Scientist: This site poses a mixed chemical problem. Oily strand residues lie among an acid, an arginine and several histidines, and a nearby loop is rich in proline and glutamine. A binder has to cover the oily part and still offer the polar groups suitable partners. The target is the YbjN domain-containing protein from Corynebacterium argentoratense, and the binder is a nanobody, numbered straight along its chain.
Target sequence: MPTNSTNDSAHPDACTPVDAERIRAFTYKLGVTATLNGSTVAYAYPEATFGFSVLDIPQQPQQLVSEAVWSSAVPTQDAPLVLAACNEWNLHNITPALHFIEPGGDHAGYLALRMHRSAIVDAGLSDNQLGAFITTTIELGRRCCAWLETQLPNAINAADVKGQ
Starting nanobody: QVQLQESGGGLVQPGGSLRLSCAASGSVFRLYYAGWYRQAPGKQREQVATITDGGTINYADSVKGRFTISRDNAKNTVYLQMNSLKPEDTAVYYCNAVLSTYTPFIQQSWGQGTQVTVSS

Predicted complex (target, then binder):
């Protein structure tokens, strides 16, 4: 019977502010070690690293943002295939948004593929909502990576790129 | 880590113009926010102009109509065009950005500042 003070009761469905510590707490449910770098909590999987950050930008509602980096790199001569893959994925999938960049430097000659998702969280999230965001982001991102493996035959592990 | 470098400051007469640049060094994936701030001696740092990833722009009342913020994502550079400069605009101008890099980490970074002096 919840006749106690609201300050003395924690309810898993209560919406509370999202921060890095709440995000990091999901490491045990995911079974993957979390890495904290600044305000970003990252979960590394064989095919991608998923970073989660809370953004506070002036005059904008607070956002929870996920960016993920596919662990493979694609030679730049395959840019037409990468463009077509990104377009095809984004045409049929609301999330994650799929993009590519040319990082340069030690990765010169290669493209990197990245996934993005965000949600407005300035009213907070319950633990169930936060957990759902994290787990679905990772699940859908890993599906995107598996799909990319079927589309980009010349992709190699980014760790094998020159300068590694 | 991405570093921000301002340039374009200097000495100019009242009514003159300057264009400040803020260039990000390193591999930037996405620029979520950039802003210009200024601090005159003995005063608090104040927001001058800001631009978001979605293109929302805000200006301090004291610079509206005279200053224009813009960005060039290909160069990872943010600009502040300052026209009709007044002695009251004299300050060190700082660039601030929230961005992500090749690794999926989001950073908030400040530049070192560039001096703008408006005097006859």
């Amino acid at each position: 019977m919840p006749t106690n003070s609201t300050n003395d009761s924690a309810h898993p469905d209560a919406c509370t502010p999202v921060d890095a510590e709440r995000i990091r707490a999901f490491t045990y449910k995911l079974g993957v070690t979390a890495t904290l770098n600044g305000s970003t909590v990252a979960y590394a999987y064989p095919e991608a690293t998923f970073g989660f950050s809370v953004l506070d930008i002036p005059q904008q509602p607070q956002q929870l943002v996920s960016e993920a980096v596919w662990s493979s790199a694609v030679p730049t001569q395959d840019a037409p295939l990468v463009l077509a893959a990104c377009n095809e994925w984004n045409l049929h999938n609301i999330t994650p948004a799929l993009h590519f960049i040319e990082p340069g430097g030690d990765h010169a000659g290669y493209l990197a593929l990245r996934m993005h998702r965000s949600a407005i969280v300035d009213a907070g999230l319950s633990d169930n909502q936060l957990g759902a965001f994290i787990t679905t982001t990772i699940e859908l991102g890993r599906r995107c990576c598996a799909w990319l493996e079927t589309q980009l035959p010349n992709a190699i592990n980014a760790a094998d790129v020159k300068g590694q | 880590q991405v570093q921000l470098q301002e340039s374009g400051g200097g000495l100019v007469q009242p009514g003159g113009s300057l264009r400040l640049s803020c260039a990000a060094s390193g591999s930037v994936f996405r620029l979520y926010y950039a802003g210009w701030y200024r601090q005159a001696p003995g005063k608090q740092r104040e927001q001058v102009a800001t631009i978001t990833d979605g293109g929302t722009i805000n200006y301090a009342d004291s610079v509206k109509g005279r200053f224009t913020i813009s960005r060039d994502n290909a160069k990872n550079t943010v600009y502040l065009q300052m026209n009709s400069l007044k002695p009251e605009d004299t300050a060190v101008y700082y660039c601030n950005a929230v961005l992500s890099t090749y690794t999926p980490f989001i950073q908030q970074s400040w530049g070192q500042g560039t001096q703008v002096t408006v005097s006859s």

Colleague: One caution first: the structures and the outcomes alike are computed, not measured, and real binding may differ. In the starting model, CDR1 and CDR3 cover the target's L55, V65 and E67 and reach R114 and H116, while Y33 and CDR2 meet the loop at I57 to Q60.

Scientist: Take the edit Y to I at position 102, in CDR3. The binder's Y102 rests on the target's P103, H107 and A112, and its backbone hydrogen-bonds to R114. Would swapping the starting design for this variant improve our predicted hit?

Colleague: No, it's predicted to be a lateral change, so the start remains the working design. I102 keeps only P103, but S100 gains a hydrogen bond to R114, which may help offset the loss.

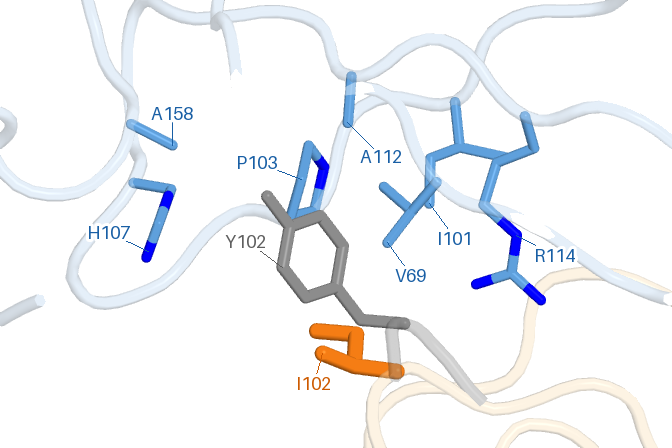
Close-up of Y to I at position 102, with the old side chain in gray, the new one in orange and target residues including P103, H107, A112 and R114 in blue. These views use one predicted model apiece and draw its polar contacts as dashes; the description keeps to bonds found in a majority of the models.

Scientist: Next, T to Y at position 52, in CDR2. T52 touches only the target's Q60. Does this edit bring about stronger binding than that of the working design?

Colleague: Yes, stronger binding is predicted, and this variant becomes the working design. Y52 lies against I57 and Q60, and its side chain hydrogen-bonds to Q59 and to the backbone of P58. The likely reason is size plus polarity: a large ring with a hydroxyl can use both the oily and the polar parts of this loop.

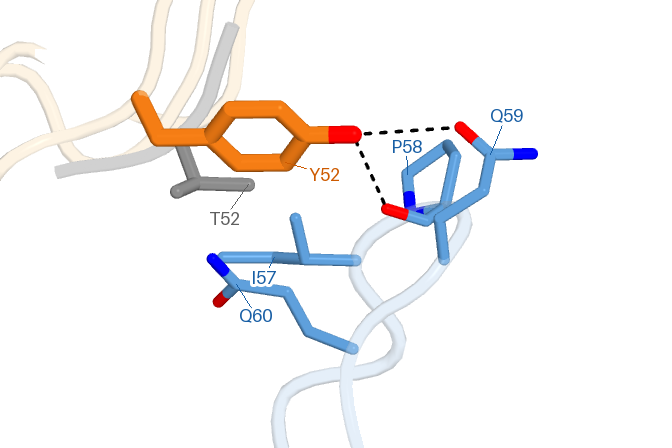
Close-up of T to Y at position 52, with the target's I57, P58, Q59 and Q60.

Scientist: Now three edits together: Y to L at position 33, Y to F at position 102 and F to V at position 105. Y33 covers I57 and P58, Y102 has the contacts described before, and F105 lies on N37 and T40. Harmful or helpful?

Colleague: Harmful, apparently; the prediction is plainly worse, and the working design stays. L33 loses P58, F102 keeps its side-chain contacts but not the backbone bond to R114, and V105 keeps only N37. Y52 also loses its bond to Q59. Smaller side chains at 33 and 105 may cover less, but the variant can't say which edit costs most.

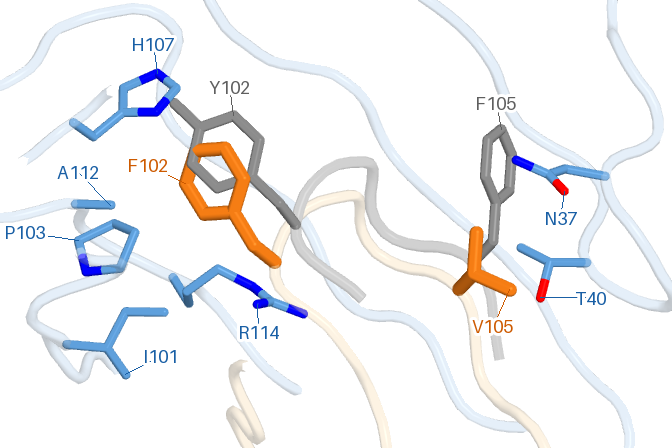
Close-up of Y to F at position 102 and F to V at position 105, with target residues including N37, T40, P103 and R114.

Scientist: Consider F to M at position 29, in CDR1. F29 sits on the target's I101, A112 and R114. Does that make this a weaker binder of the target?

Colleague: No, predicted binding is unchanged, and the working design stays as it is. M29 still covers I101 and R114, though it gives up A112. Both side chains are large and oily, which probably explains why one can stand in for the other.

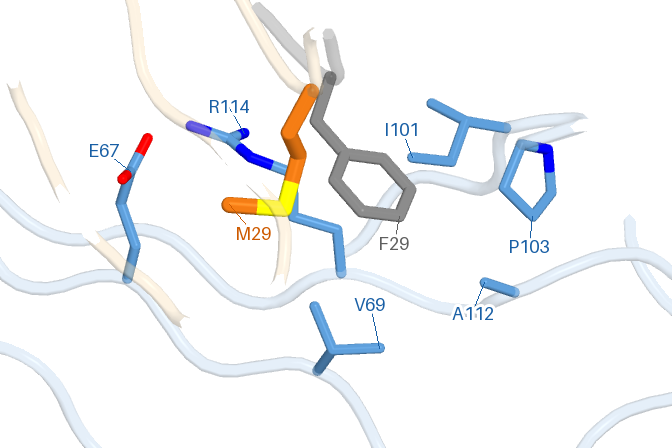
Close-up of F to M at position 29, with target residues including I101, A112 and R114.

Scientist: What about I to S at position 106, in CDR3? I106 fits against S53, L55 and V65, and its backbone bonds to T40. Would swapping the working design for this variant improve our predicted hit?

Colleague: No, it's a large predicted setback, and the edit is dropped. The backbone bond to T40 survives, but S106 loses every side-chain contact. Serine is probably too small and too polar to cover the oily L55 and V65.

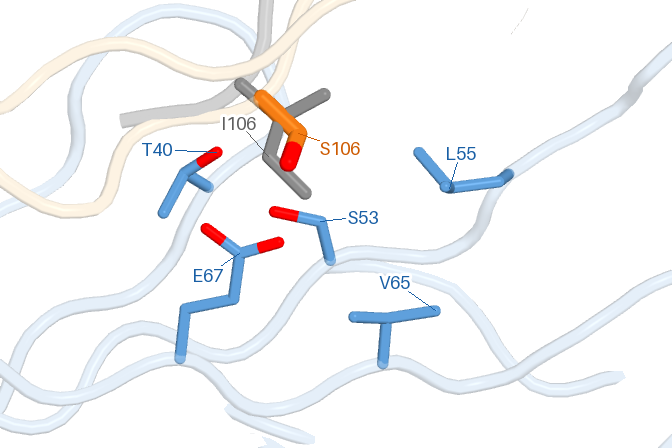
Close-up of I to S at position 106, with the target's T40, S53, L55, V65 and E67.

Scientist: Another triple: Y to I at position 32, S to I at position 100 and Y to F at position 102. Y32 covers L55, V65 and E67 and hydrogen-bonds to E67 and H116. S100 bonds to E67, and Y102 is as before. Does this bring about stronger binding than the working design has?

Colleague: No, binding is predicted to weaken, and the working design is kept. I32 has no steady contact with the target, I100 only grazes R114, and F102 keeps P103 alone. Replacing polar groups with oily ones beside the acidic E67 probably hurts, though the three edits can't be separated.

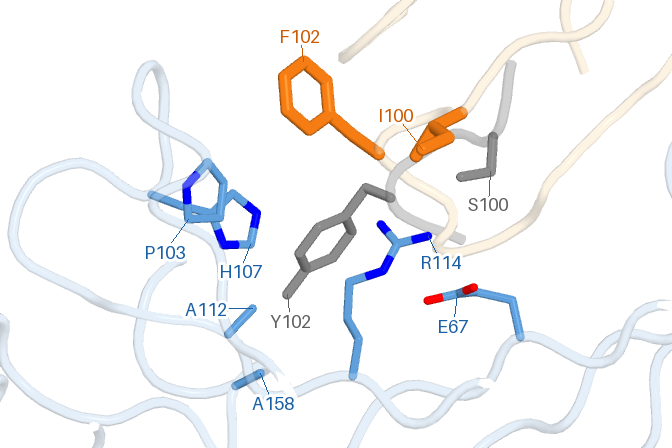
Close-up of S to I at position 100 and Y to F at position 102, with target residues including E67, P103, H107 and R114.

Scientist: Y to G at position 33, then, on its own. Y33 covers the target's I57 and P58. Harmful or helpful?

Colleague: Harmful, apparently, and by a large predicted margin, so Y33 stays. The model can't place this variant reliably, so there are no new contacts to read. Glycine has no side chain to cover I57 and P58, which is the likely problem.

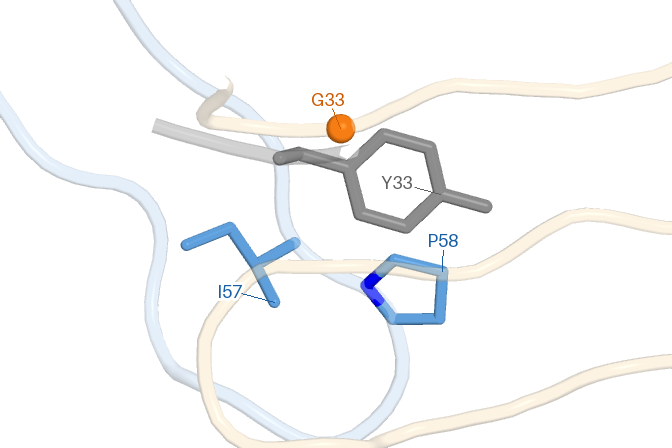
Close-up of Y to G at position 33, with the target's I57 and P58.

Scientist: And R to Q at position 30? R30 lies along the target's H116 and hydrogen-bonds to it. Does the edit make this a weaker binder?

Colleague: Yes, weaker by prediction, and the working design keeps R30. Q30 loses H116 and comes only marginally near E67, while Y32 picks up some contact with H116. Glutamine is shorter and uncharged, so it probably can't replace arginine's reach.

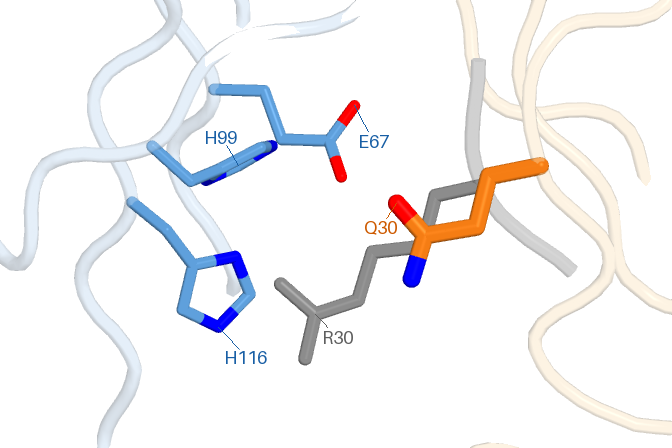
Close-up of R to Q at position 30, with the target's E67, H99 and H116.

Scientist: Back to position 106, this time I to A. The old contacts are the same: S53, L55 and V65, plus the backbone bond to T40. Would this variant improve our predicted hit?

Colleague: No, it's another large predicted setback, and I106 stays. Only the backbone bond to T40 remains. Alanine is oily but small, so lost size is the likely cause.

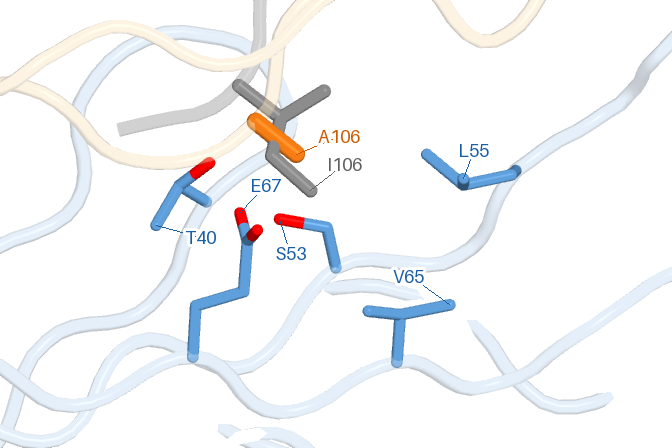
Close-up of I to A at position 106, with the target's T40, S53, L55, V65 and E67.

Scientist: Then I to L at position 106 keeps both the size and the oiliness. Does it bring about stronger binding than the working design has?

Colleague: No, binding is predicted to weaken greatly, so I106 is kept again. L106 holds the T40 backbone bond and S53 but loses L55 and V65. Since size and oiliness barely change, the shape of the side chain probably matters here.

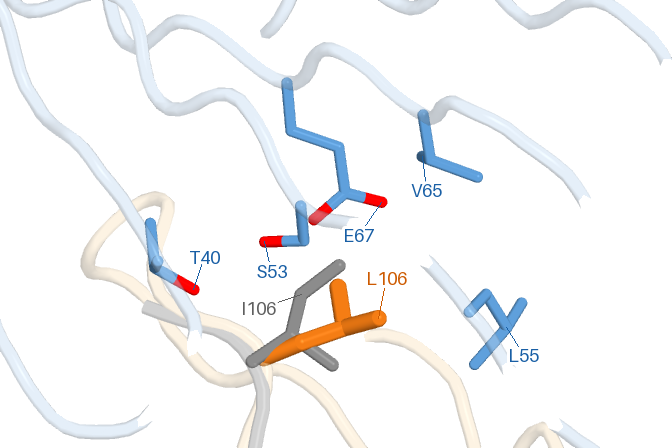
Close-up of I to L at position 106, with the target's T40, S53, L55, V65 and E67.

Scientist: Three edits again: F to R at position 29, Y to P at position 32 and I to Y at position 106. F29 covers I101, A112 and R114, Y32 covers L55, V65 and E67 with bonds to E67 and H116, and I106 is as before. Harmful or helpful?

Colleague: Harmful, apparently, with a large predicted loss; the working design stands. The model gives no trustworthy placement, so the contacts can't explain the result. One plausible factor is R29, which would bring positive charge towards the target's R114.

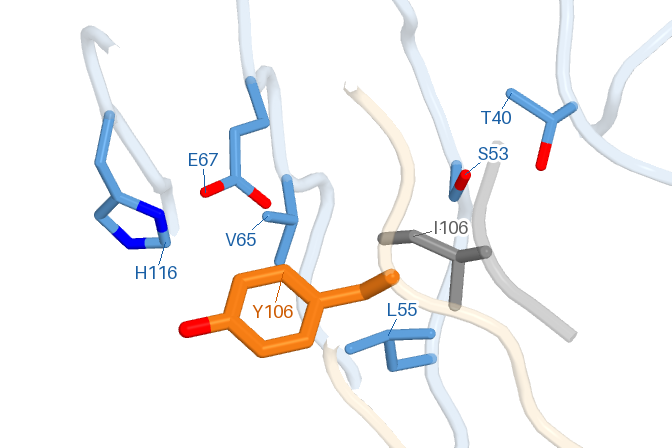
Close-up of I to Y at position 106, with target residues including T40, S53, L55, V65 and E67.

Scientist: Try T to Q at position 101, in CDR3. T101 meets the target only through a backbone hydrogen bond to R114. Does the edit make this a weaker binder?

Colleague: No, a stronger one is predicted, and this variant becomes the working design. Q101 keeps the same backbone bond, and its side chain adds no contact of its own. Elsewhere, S27 now touches P103 and bonds to its backbone, and F105 reaches A42. Why the edit should cause those shifts isn't clear from the contacts.

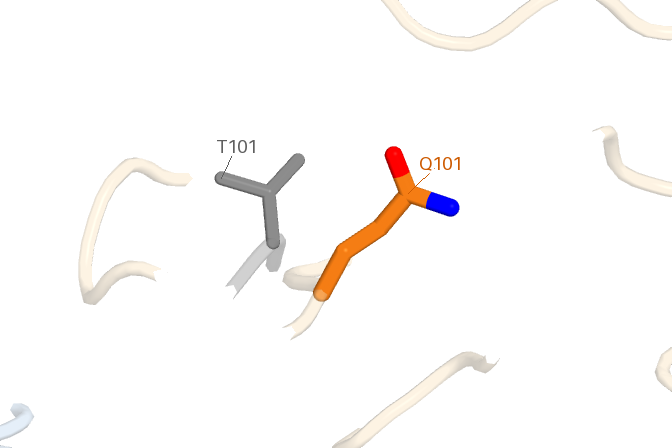
Close-up of T to Q at position 101, where no target residue is close enough to be drawn.

Scientist: From there, F to M at position 29, N to R at position 58 and F to V at position 105. F29 now covers E67, H99, I101 and R114, N58 has no steady contact, and F105 lies on N37, T40 and A42. Would this variant improve our predicted hit?

Colleague: Yes, an improvement is predicted, and all three edits carry forward into the working design. M29 covers I101, P103 and R114, R58 reaches Q59, and V105 keeps N37 and T40. The longer R58 probably helps by meeting a polar residue that N58 misses, but the gain belongs to the set, not to any one edit.

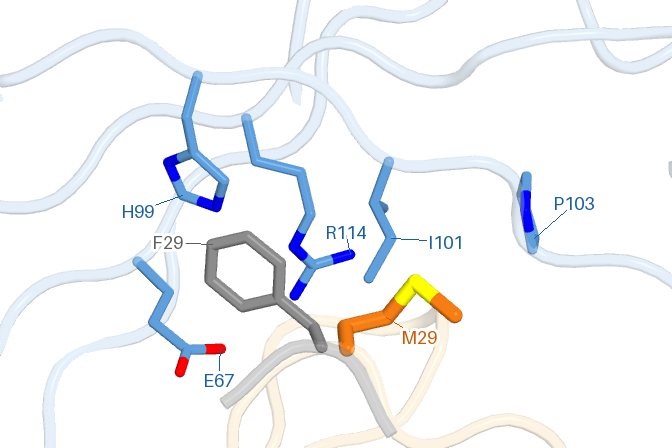
Close-up of F to M at position 29, with the target's E67, H99, I101, P103 and R114.

Scientist: Next, Y to R at position 32, Y to I at position 33 and Y to W at position 102. Y32 covers L55, V65 and E67 and bonds to E67, Y33 covers I57 and P58, and Y102 touches V69, P103 and H107 with its backbone bond to R114. Does this bring about stronger binding?

Colleague: No, binding is predicted to weaken greatly, and the working design is unchanged. The placement is unreliable, so no contacts can be compared. Swapping Y32 for a charged residue beside oily L55 and V65 may be part of the cost, but the edits aren't isolated.

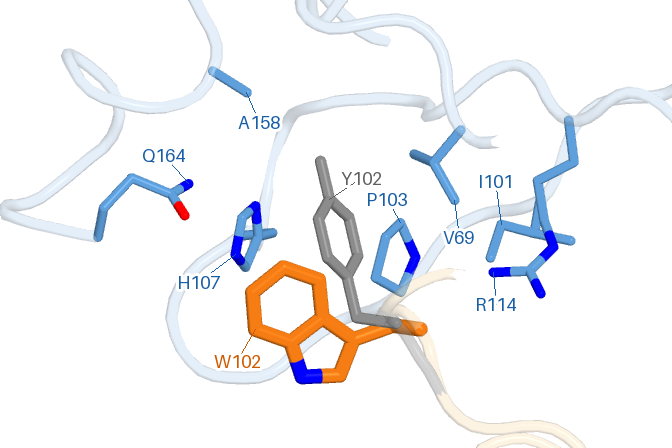
Close-up of Y to W at position 102, with target residues including V69, P103, H107 and R114.

Scientist: S to N at position 27, Y to L at position 32 and I to L at position 106 come together. S27 touches P103 and bonds to its backbone, Y32 is as before, and I106 covers S53, L55, V65 and E67 with its backbone bond to T40. Harmful or helpful?

Colleague: Harmful, apparently, and the predicted loss is large; none of the three is kept. N27 has no steady contact, L32 makes only slight contact with E67 and H116, and L106 loses L55. Leucine can't hydrogen-bond to E67 through its side chain as Y32 does, which probably contributes.

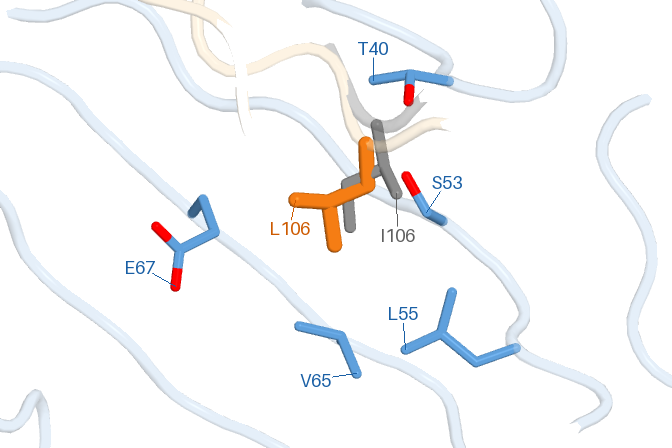
Close-up of I to L at position 106, with the target's T40, S53, L55, V65 and E67.

Scientist: Now V to P at position 98, T to I at position 103 and P to D at position 104, all in CDR3. V98 touches I57, T103 is only marginally near R114, and P104 lies against T49, G51, E67 and V69. Does this make a weaker binder?

Colleague: Yes, much weaker by prediction, so the working design stays. The model finds no dependable placement. D104 would put a negative charge where P104 meets the acidic E67, a likely source of repulsion, though the other two edits may matter as well.

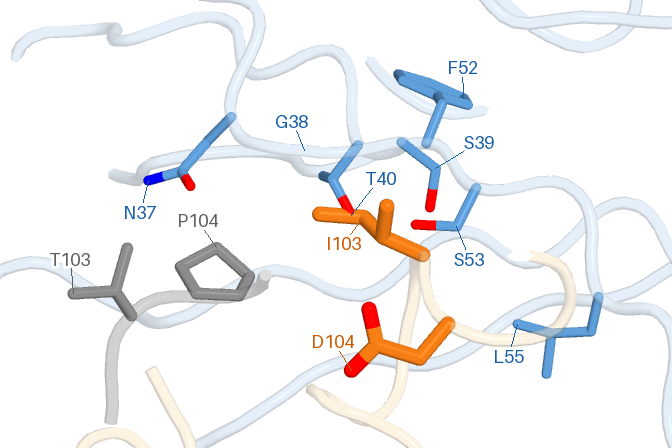
Close-up of T to I at position 103 and P to D at position 104, with the variant laid onto the earlier design's pose and target residues including N37, T40, S53 and L55.

Scientist: Position 29 once more, M to Y. M29 covers the target's I101, P103 and R114. Would this variant improve our predicted hit?

Colleague: No, it's a predicted setback, and M29 stays. Y29 actually gains E67 and H99, including a hydrogen bond to H99, but it gives up P103, and S27 loses its bond to the P103 backbone. The contacts don't settle why the balance is unfavorable.

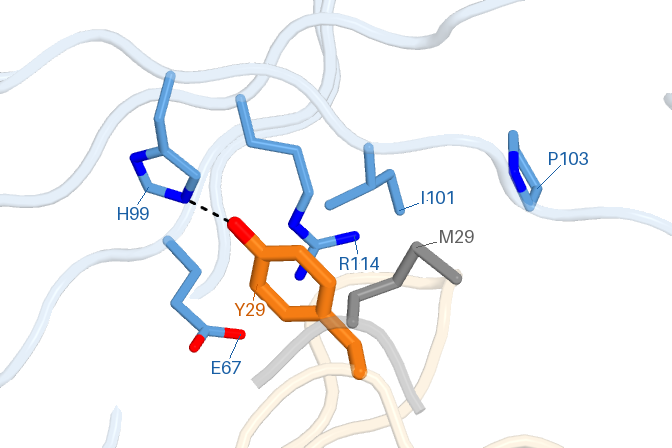
Close-up of M to Y at position 29, with the target's E67, H99, I101, P103 and R114.

Scientist: Last, Y to N at position 32, alone. Y32 covers L55, V65 and E67 and bonds to E67. Does it bring about stronger binding than the working design has?

Colleague: No, binding is predicted to weaken greatly, and Y32 stays. N32 only brushes I57, and R30 loses H116 too. Asparagine is polar but small and has no ring, so it probably can't cover the oily residues.

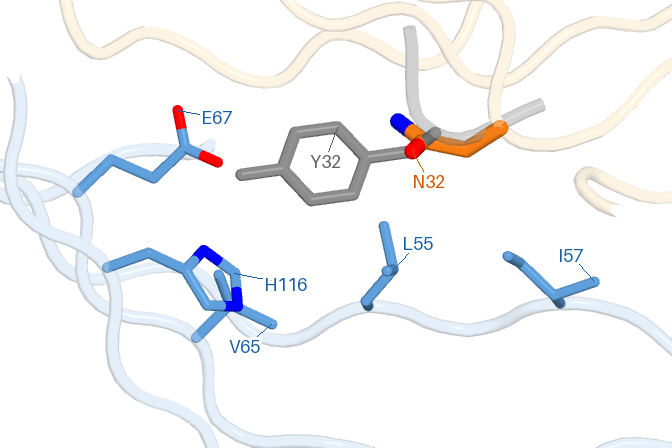
Close-up of Y to N at position 32, with the target's L55, I57, V65, E67 and H116.

Scientist: Which design stands at the end, then?

Colleague: The one carrying M29, Y52, R58, Q101 and V105. It's predicted to bind far better than the start, with a confidently modelled interface.
Final nanobody: QVQLQESGGGLVQPGGSLRLSCAASGSVMRLYYAGWYRQAPGKQREQVATIYDGGTIRYADSVKGRFTISRDNAKNTVYLQMNSLKPEDTAVYYCNAVLSQYTPVIQQSWGQGTQVTVSS

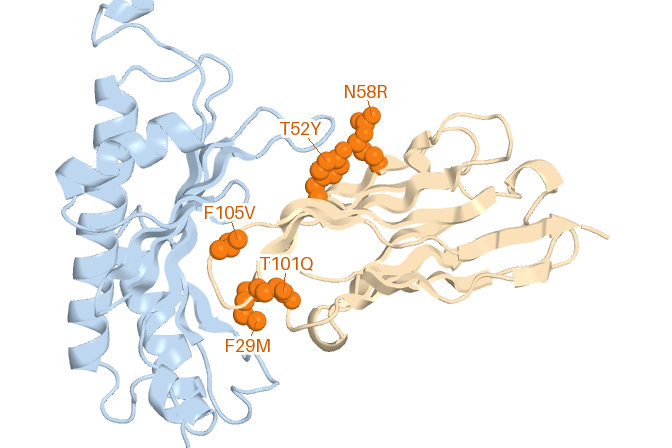
The whole final complex, with the target in pale blue, the binder in pale orange and the side chains that differ from the start as orange spheres.

Scientist: So what does this target want from a binder?

Colleague: The predictions favor isoleucine at 106, against S53, L55 and V65. Serine, alanine and leucine each cost a great deal there on their own, so both size and shape seem to count. They favor tyrosine at 32, which covers L55 and V65 and bonds to E67; asparagine alone fails badly, and no variant with another residue there does well. Y33 belongs over I57 and P58, where glycine is very costly.

At 30, arginine suits H116 better than glutamine does. At 52, tyrosine suits the I57 to Q60 loop, and arginine at 58 may add to that through Q59. Position 29 accepts phenylalanine or methionine about equally in the one direct comparison, while tyrosine is worse than methionine. Q101 helps for reasons the contacts leave open.

Some positions stay uncertain. Y102 tolerates isoleucine, but phenylalanine and tryptophan appear only in losing combinations. V105 appears in one losing set and one winning set, so its own effect is unknown. As for what to avoid, the firmest warning is against shrinking the side chains at 32, 33 and 106. Adding an acid near E67 or a positive charge near R114 also looks unwise, but those edits were only tried alongside others.